Biochemist: The target is an Arm DNA-binding domain-containing protein from Gammaproteobacteria.

Target sequence: MSLSDNWLRAINGNPYLEKPEFADRDGLSVRITPAGTITWQYRFRIDNPSGCLTFGLYPDLGLADARKLVPV

Starting nanobody, numbered sequentially along the chain: QVQLQESGGGLVQAGGSLRLSCAASGQTSSILASGWFRQAPGKEREFVALIASFGGSTYYADSVQGRFTISRDNAETTVYLQMNSLKPEDTAVYYCAAATKLSSDYRKMFDYWGQGTQVTVSS

The two are predicted to dock like this:
């Protein structure tokens, strides 16, 4: 199930006690803190194990723009 | 259009320390991660360390974990590699690299490279 902007907007800045990480597609995901801070993550490989690059905050970087950074 | 320049390399005895610096210029706001790689003669270039521009998460190769520390200044234009407990096996040309694109293959992610600085660790 991919992310939606409406869902992210509803979470942003509000107390959050649910699952801390949600995948979108192609290695893109978000991590959400109990304070409702939403961070963009991208999974990549460094030999073994793989890494996860944090590269921005919602909504400074919106869903559409985050998706544009993901390789095709 | 990012330019990278390494400094701080040299000759050091085993057990010693060196600190490498990497100055970035140009469109540095486009950098998603900064890293260090190294290449010994006759070997492939290998990953050493990286630091994410956002949030500052760090990753290290197993061979340097606990001995090397990657960091950057507050302006995010200079990245450092503190190398402690150096071994002859650490002898290599060290390259600073900047990632401006996402890729599942980290080698493709790093699209800008410095000229390299020689580190030689004598026994």
């Amino acid at each position: 199930m991919s992310l939606s902007d409406n869902w992210l907007r509803a979470i942003n800045g509000n107390p959050y006690l649910e699952k801390p990480e949600f995948a979108d597609r192609d290695g893109l995901s978000v991590r959400i803190t109990p304070a409702g801070t939403i961070t963009w993550q991208y999974r990549f490989r460094i030999d073994n194990p793989s890494g996860c690059l944090t590269f921005g905050l919602y909504p400074d970087l919106g869903l559409a723009d985050a998706r544009k950074l993901v390789p095709v | 259009q990012v330019q990278l320049q390494e400094s701080g390399g040299g000759l050091v005895q085993a057990g010693g320390s060196l600190r490498l610096s990497c100055a970035a210029s140009g469109q540095t706001s486009s950098i998603l991660a900064s890293g260090w790689f190294r290449q010994a003669p006759g070997k492939e270039r290998e990953f050493v360390a990286l630091i994410a521009s956002f949030g500052g998460s760090t990753y290290y190769a197993d061979s340097v974990q606990g001995r090397f520390t990657i960091s950057r200044d507050n302006a995010e234009t200079t990245v450092y590699l503190q190398m402690n407990s150096l071994k002859p096996e650490d002898t290599a040309v060290y390259y600073c690299a900047a990632a401006t694109k996402l890729s599942s293959d980290y080698r493709k992610m790093f699209d800008y490279w410095g000229q390299g600085t020689q580190v030689t660790v004598s026994s």

Structural biologist: Every structure and binding effect here is a computational prediction, not a measurement.

Biochemist: Suppose the first trial changes the binder's Phe54 to Pro and Tyr106 to Phe. Is it predicted to bind more poorly?

Structural biologist: No, about as well, so the starting design remains the current lead. In CDR2, Phe54 covers target Thr39 and the strand from Thr54 to Leu57, whereas proline only grazes Thr54. In CDR3, Phe106 trades target Arg45 for Phe44 and keeps Ile46. New contacts, including binder Leu32 against target Phe55, may compensate.

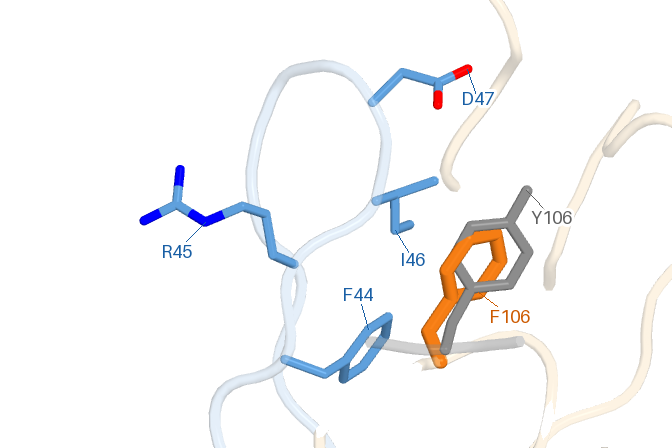
Tyr106 to Phe near target Phe44, Arg45 and Ile46, with the old side chain gray, the new one orange and target residues blue. Throughout, dashed lines are the polar contacts of just the one model drawn; the text counts only contacts that most of the models share.

Biochemist: Assume Ser57 to Gly, Leu102 to Val and Tyr106 to Lys. Is binding predicted to drop?

Structural biologist: Yes, and no reliable bound arrangement emerges. Ser57 has no consistent contact to lose, but Leu102 fills a hydrophobic patch of target Tyr42, Phe55, Leu69 and Val70. Valine may fall short there, and lysine may poorly replace the ring beside target Ile46.

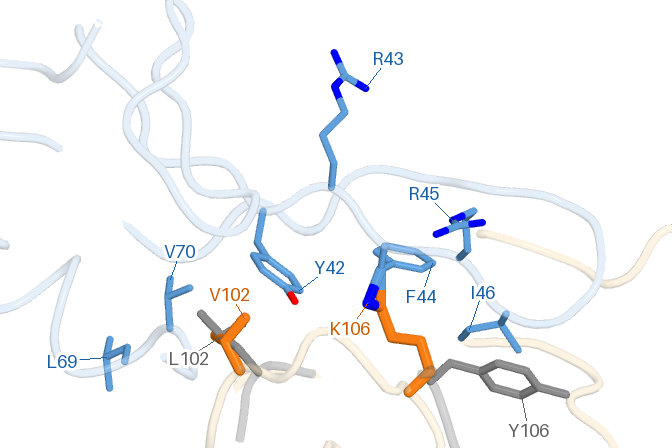
Leu102 to Val and Tyr106 to Lys near target Tyr42, Ile46, Leu69 and Val70.

Biochemist: With Ala52 to Asp, Tyr59 to Val and Tyr106 to Phe, is the variant expected to keep, gain or lose binding?

Structural biologist: It is likely to gain, and becomes the current lead. Ala52 hardly reaches target Leu53 and Thr54; aspartate rests against both and hydrogen-bonds to the Thr54 backbone. Val59 gives up tyrosine's contact with target Phe44 and its bond to the Cys52 backbone, while Phe106 settles on Phe44. The new strand bond may help, but no mutation is isolated.

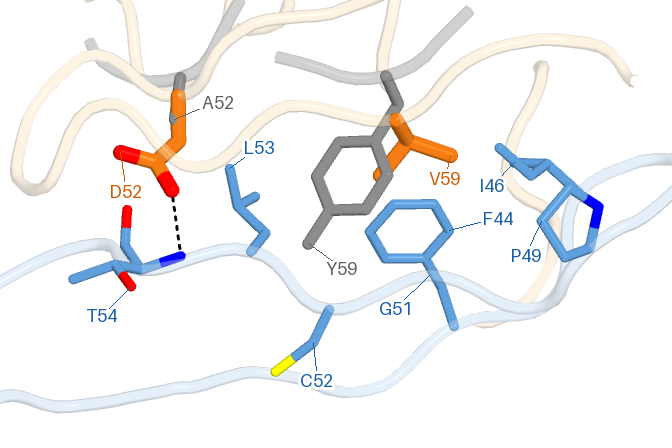
Tyr59 to Val and Ala52 to Asp near target Phe44, Cys52, Leu53 and Thr54.

Biochemist: Would you expect Val59 to Ile to help the binder engage the target?

Structural biologist: No, predicted engagement seems unaffected, so valine stays. The longer isoleucine reaches target Phe44 and sits more firmly on Gly51, but binder Asp52 loses its hold on target Thr54. These effects may cancel.

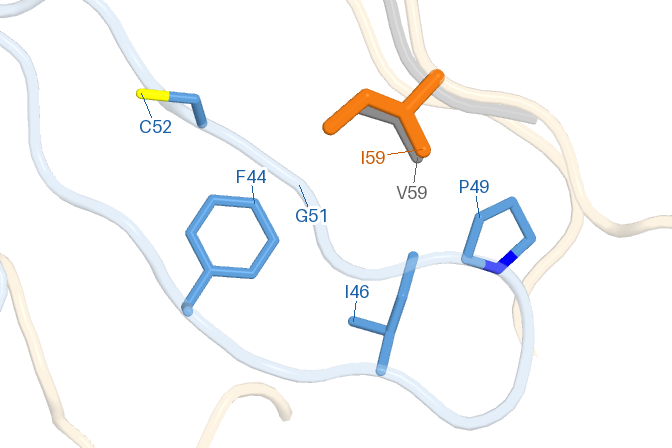
Val59 to Ile near target Phe44, Pro49 and Gly51.

Biochemist: Suppose we have Phe54 to Tyr, Leu102 to Glu and Phe106 to His. Is that a poorer binder?

Structural biologist: Yes, predicted to be far poorer, with no dependable placement on the target. Tyrosine preserves the ring that lies along the target strand. The likelier problems are a charge in Leu102's hydrophobic patch and a more polar ring beside target Phe44.

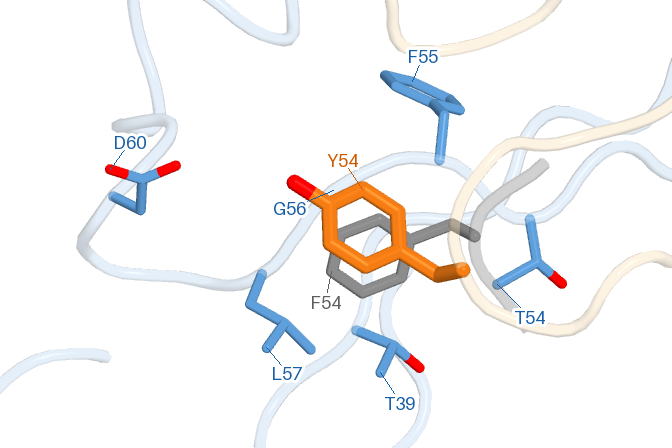
Phe54 to Tyr near target Thr54, Phe55, Gly56 and Leu57.

Biochemist: Assume Phe54 to Tyr and Gly56 to Leu. Does predicted binding drop?

Structural biologist: No, it rises, and this becomes the current lead. Tyr54 covers the same target stretch as phenylalanine, Thr54 to Leu57. Leu56 leans on target Thr54, where glycine offers nothing lasting, and binder Ser57 now hydrogen-bonds to that threonine's side chain and backbone. The pair plausibly seats CDR2 better on the strand.

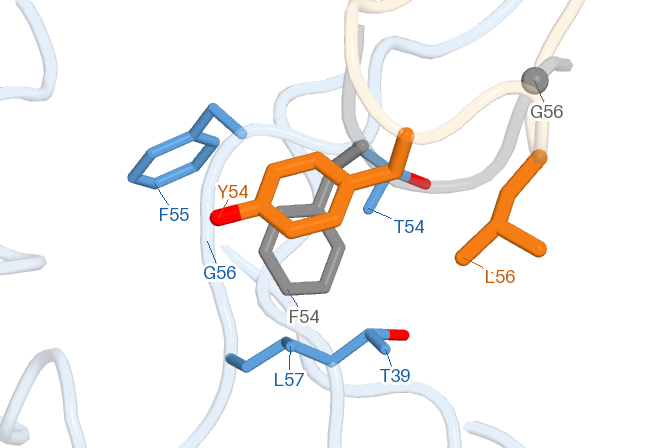
Phe54 to Tyr and Gly56 to Leu along target Thr54 to Leu57.

Biochemist: What is the expectation for Asp52 to Phe, Leu56 to Trp and Phe106 to Leu: keep, gain or lose?

Structural biologist: A large predicted loss, without a credible complex. Phe52 cannot make aspartate's bond to target Thr54, and two bulky rings may crowd that strand. Leu106 also removes the ring that now lies against target Phe44, Asn48 and Pro49. Any of these could be responsible.

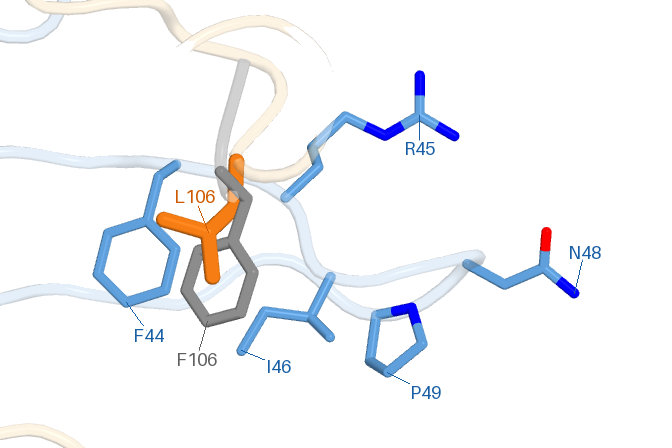
Phe106 to Leu near target Phe44, Asn48 and Pro49.

Biochemist: Would you expect Ser57 to Tyr to help?

Structural biologist: No, it should hinder binding greatly. Tyrosine hydrogen-bonds to target Gln41 and touches Cys52 and Leu53, but forfeits serine's bonds to Thr54. Binder Ala33 also leaves target Leu53. A small hydroxyl side chain seems to suit this spot beside the strand.

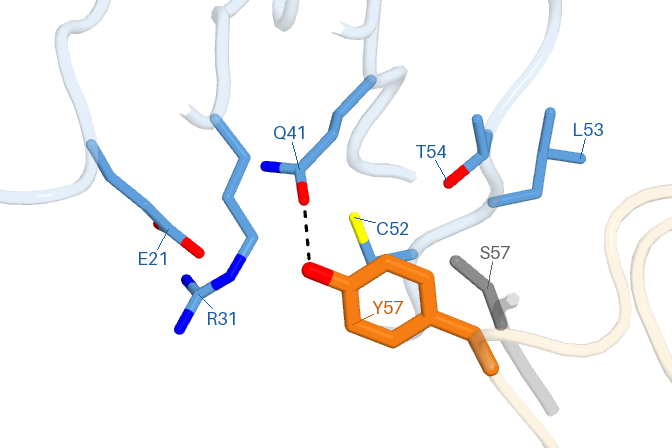
Ser57 to Tyr near target Gln41, Cys52, Leu53 and Thr54.

Biochemist: Suppose Tyr54 to Phe comes with Val59 to Tyr. Is the modelled binding poorer?

Structural biologist: Yes, far poorer, although both are starting residues. Phe54 keeps the strand contacts. Tyr59 reaches target Phe44 and Ile46 and bonds to the Cys52 backbone, going beyond valine's Pro49 and Gly51. Yet binder Ser57 loses its bonds to target Thr54, so the extra contacts may come at the cost of CDR2's alignment.

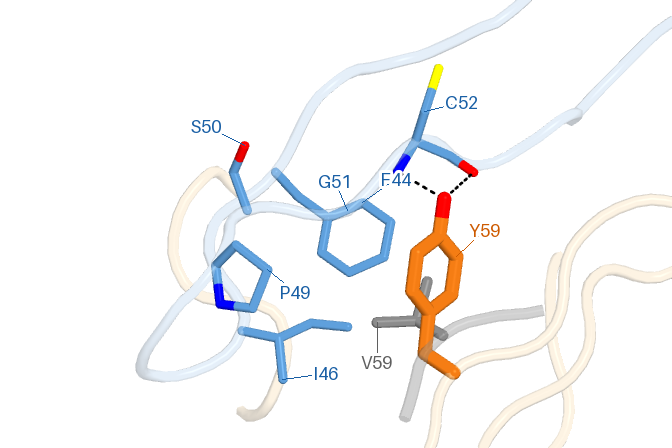
Val59 to Tyr near target Phe44, Ile46, Gly51 and Cys52.

Biochemist: Assume Leu32 to Phe, Leu50 to Ile and Ser104 to Ala. Is a drop predicted?

Structural biologist: Yes, binding is predicted to drop. Phe32 in CDR1 meets target Phe55 more fully than leucine does, but Ile50 leaves target Phe44 for Leu53. Ala104 bonds through its backbone to target Tyr42, replacing serine's contacts with Asn48 and Pro71. This trial cannot separate their effects.

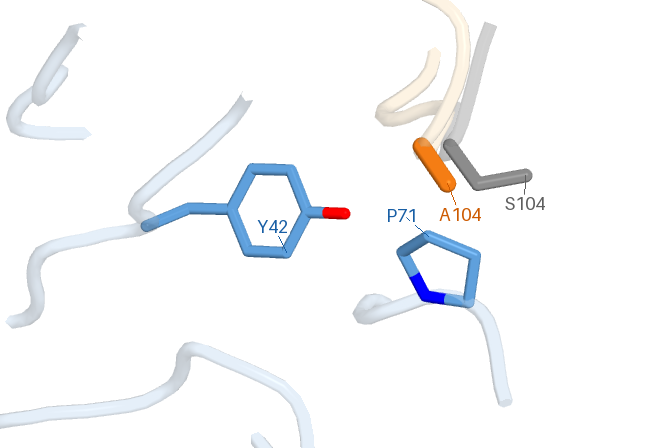
Ser104 to Ala near target Tyr42 and Pro71.

Biochemist: Is a variant with Asp52 to Ser and Phe106 to Glu expected to keep, gain or lose binding?

Structural biologist: It is likely to lose a great deal, and its position on the target is unresolved. Serine may be too short for aspartate's bond to target Thr54, while glutamate puts a charge where a ring meets the nonpolar target Phe44 and Pro49.

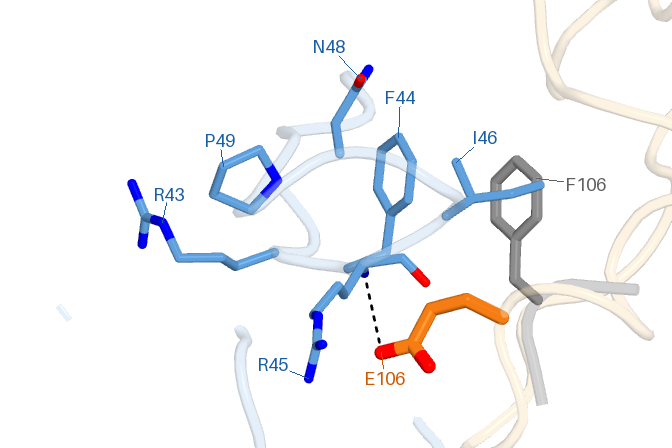
Phe106 to Glu near target Phe44, Asn48 and Pro49.

Biochemist: Would you expect Tyr54 to Arg to aid engagement?

Structural biologist: No, it should hinder it severely. Of tyrosine's target contacts, arginine retains only Leu57, and binder Ser57 shifts its bonding from target Thr54 to Cys52. A flexible, charged chain seems a poor cover for the flat surface around target Gly56.

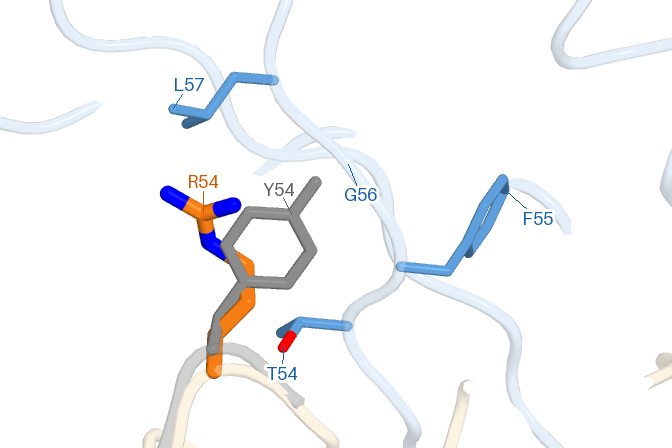
Tyr54 to Arg along target Thr54 to Leu57.

Biochemist: Suppose it is Tyr54 to Asp. Is that a poorer binder?

Structural biologist: Yes, far poorer by prediction, with no trustworthy binding geometry. Aspartate is short and costly to strip of water, so it probably cannot replace the ring over target Phe55, Gly56 and Leu57.

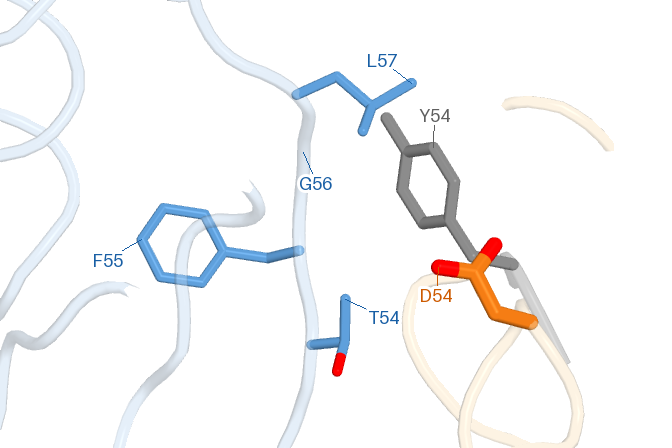
Tyr54 to Asp along target Thr54 to Leu57.

Biochemist: Assume Phe106 to Trp. Is binding predicted to fall?

Structural biologist: Yes, it is. Tryptophan keeps target Phe44 but exchanges Asn48 and Pro49 for Arg45 and Ile46, hydrogen-bonding to the Arg45 backbone. Binder Ser57 again loses target Thr54, and framework Phe47 moves from target Pro49 to Ile46. The larger ring may displace the interface.

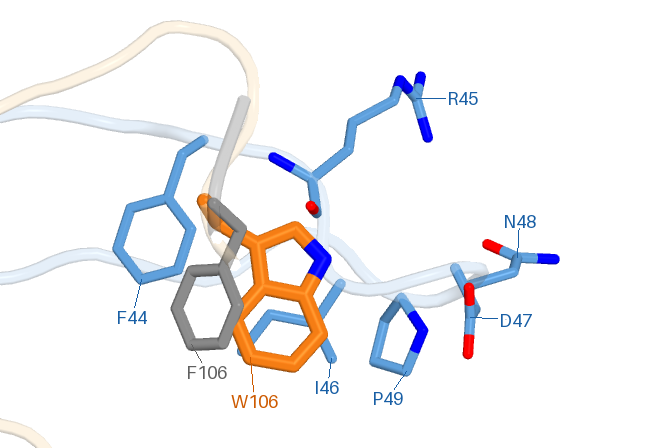
Phe106 to Trp near target Phe44, Arg45, Ile46 and Pro49.

Biochemist: Should Tyr54 to Gln, Ser103 to Arg and Asp105 to Glu keep, gain or lose binding?

Structural biologist: They are predicted to lose heavily. Gln54 holds only target Leu57, and binder Asp52 and Ser57 lose their bonds to the target Thr54 backbone. Arg103 adds a backbone bond to target Tyr42, and Glu105 reaches target Ile46 but approaches the like-charged Asp47. New CDR3 backbone bonds apparently cannot offset the weakened strand contacts and possible repulsion.

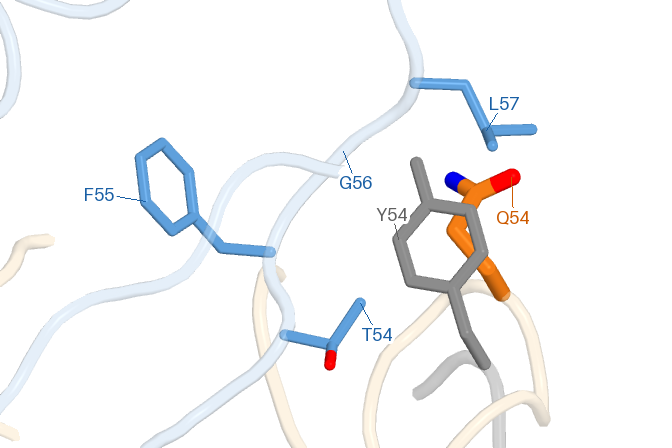
Tyr54 to Gln along target Thr54 to Leu57.

Biochemist: Would you expect Ser104 to Ala alone to help?

Structural biologist: Yes, it should help, and it becomes the current lead. Alanine keeps serine's backbone bond to target Asn48 and its contact with Pro71, and adds Arg45. Binder Ser103 gains a backbone bond to target Tyr42. The hydroxyl seems dispensable, which points to Phe32, Ile50 or the combination as the trouble in the earlier trial containing Ala104.

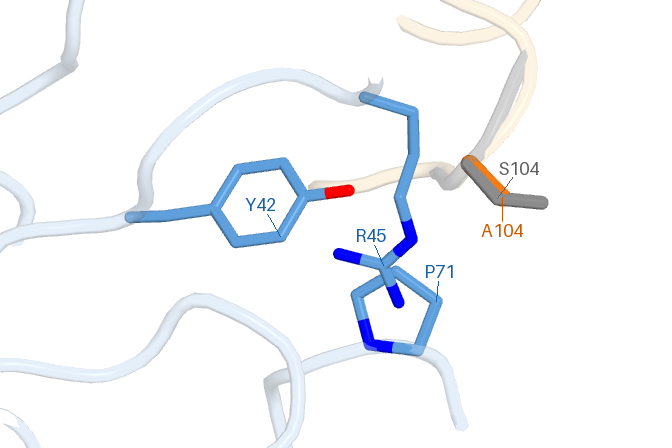
Ser104 to Ala near target Tyr42, Arg45 and Pro71.

Biochemist: Suppose Leu50 to Ala and Ser103 to Gly are present. Is the binder poorer?

Structural biologist: Yes, predicted to be far poorer. Ala50 cannot reach target Phe44 as leucine does. Gly103 keeps the backbone bond to target Tyr42, but binder Leu102 loses target Leu69, and the CDR3 backbone bonds to target Asn48 disappear. A cavity, a looser loop or both could explain it.

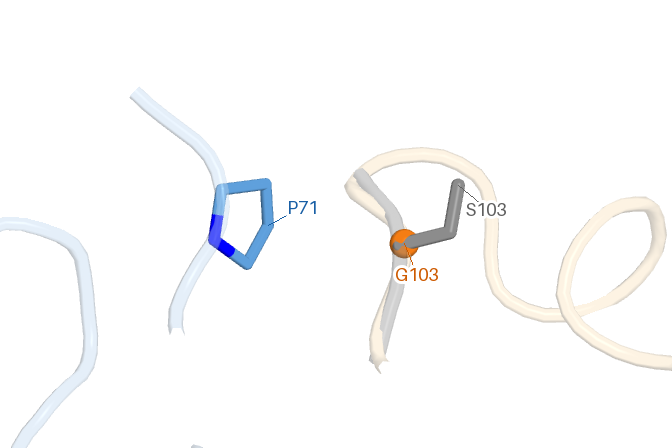
Ser103 to Gly near target Pro71.

Biochemist: Which design is best overall?

Structural biologist: The one carrying Ala52 to Asp, Phe54 to Tyr, Gly56 to Leu, Tyr59 to Val, Ser104 to Ala and Tyr106 to Phe. It is predicted to bind far better than the start, with moderate confidence in the interface.

Final sequence: QVQLQESGGGLVQAGGSLRLSCAASGQTSSILASGWFRQAPGKEREFVALIDSYGLSTVYADSVQGRFTISRDNAETTVYLQMNSLKPEDTAVYYCAAATKLSADFRKMFDYWGQGTQVTVSS

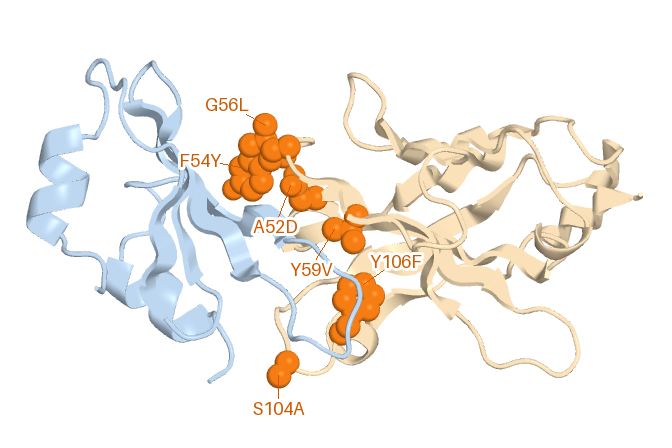
The whole final complex, target pale blue and binder pale orange, with side chains that differ from the start as orange spheres.

Biochemist: What does this target want from a binder?

Structural biologist: The predictions favor a CDR2 fitted to the target strand: Asp52 and a small Ser57 hydrogen-bonding to target Thr54, Leu56 beside it, and an aromatic ring at binder position 54, although proline is tolerated in one early combination. They also favor hydrophobic cover, with binder Leu102 in the target's Tyr42, Phe55, Leu69 and Val70 patch, and binder Leu50, Phe106 and Met109 around target Phe44. Alanine suits binder position 104, and valine or isoleucine position 59.

On the binder, they argue against a charge at 54, tyrosine at 57 and tryptophan at 106. Combined mutations also caution against charges at 102 or 106 and against shrinking Leu50. Extra contacts tend not to pay when they cost the hydrogen bonds to target Thr54.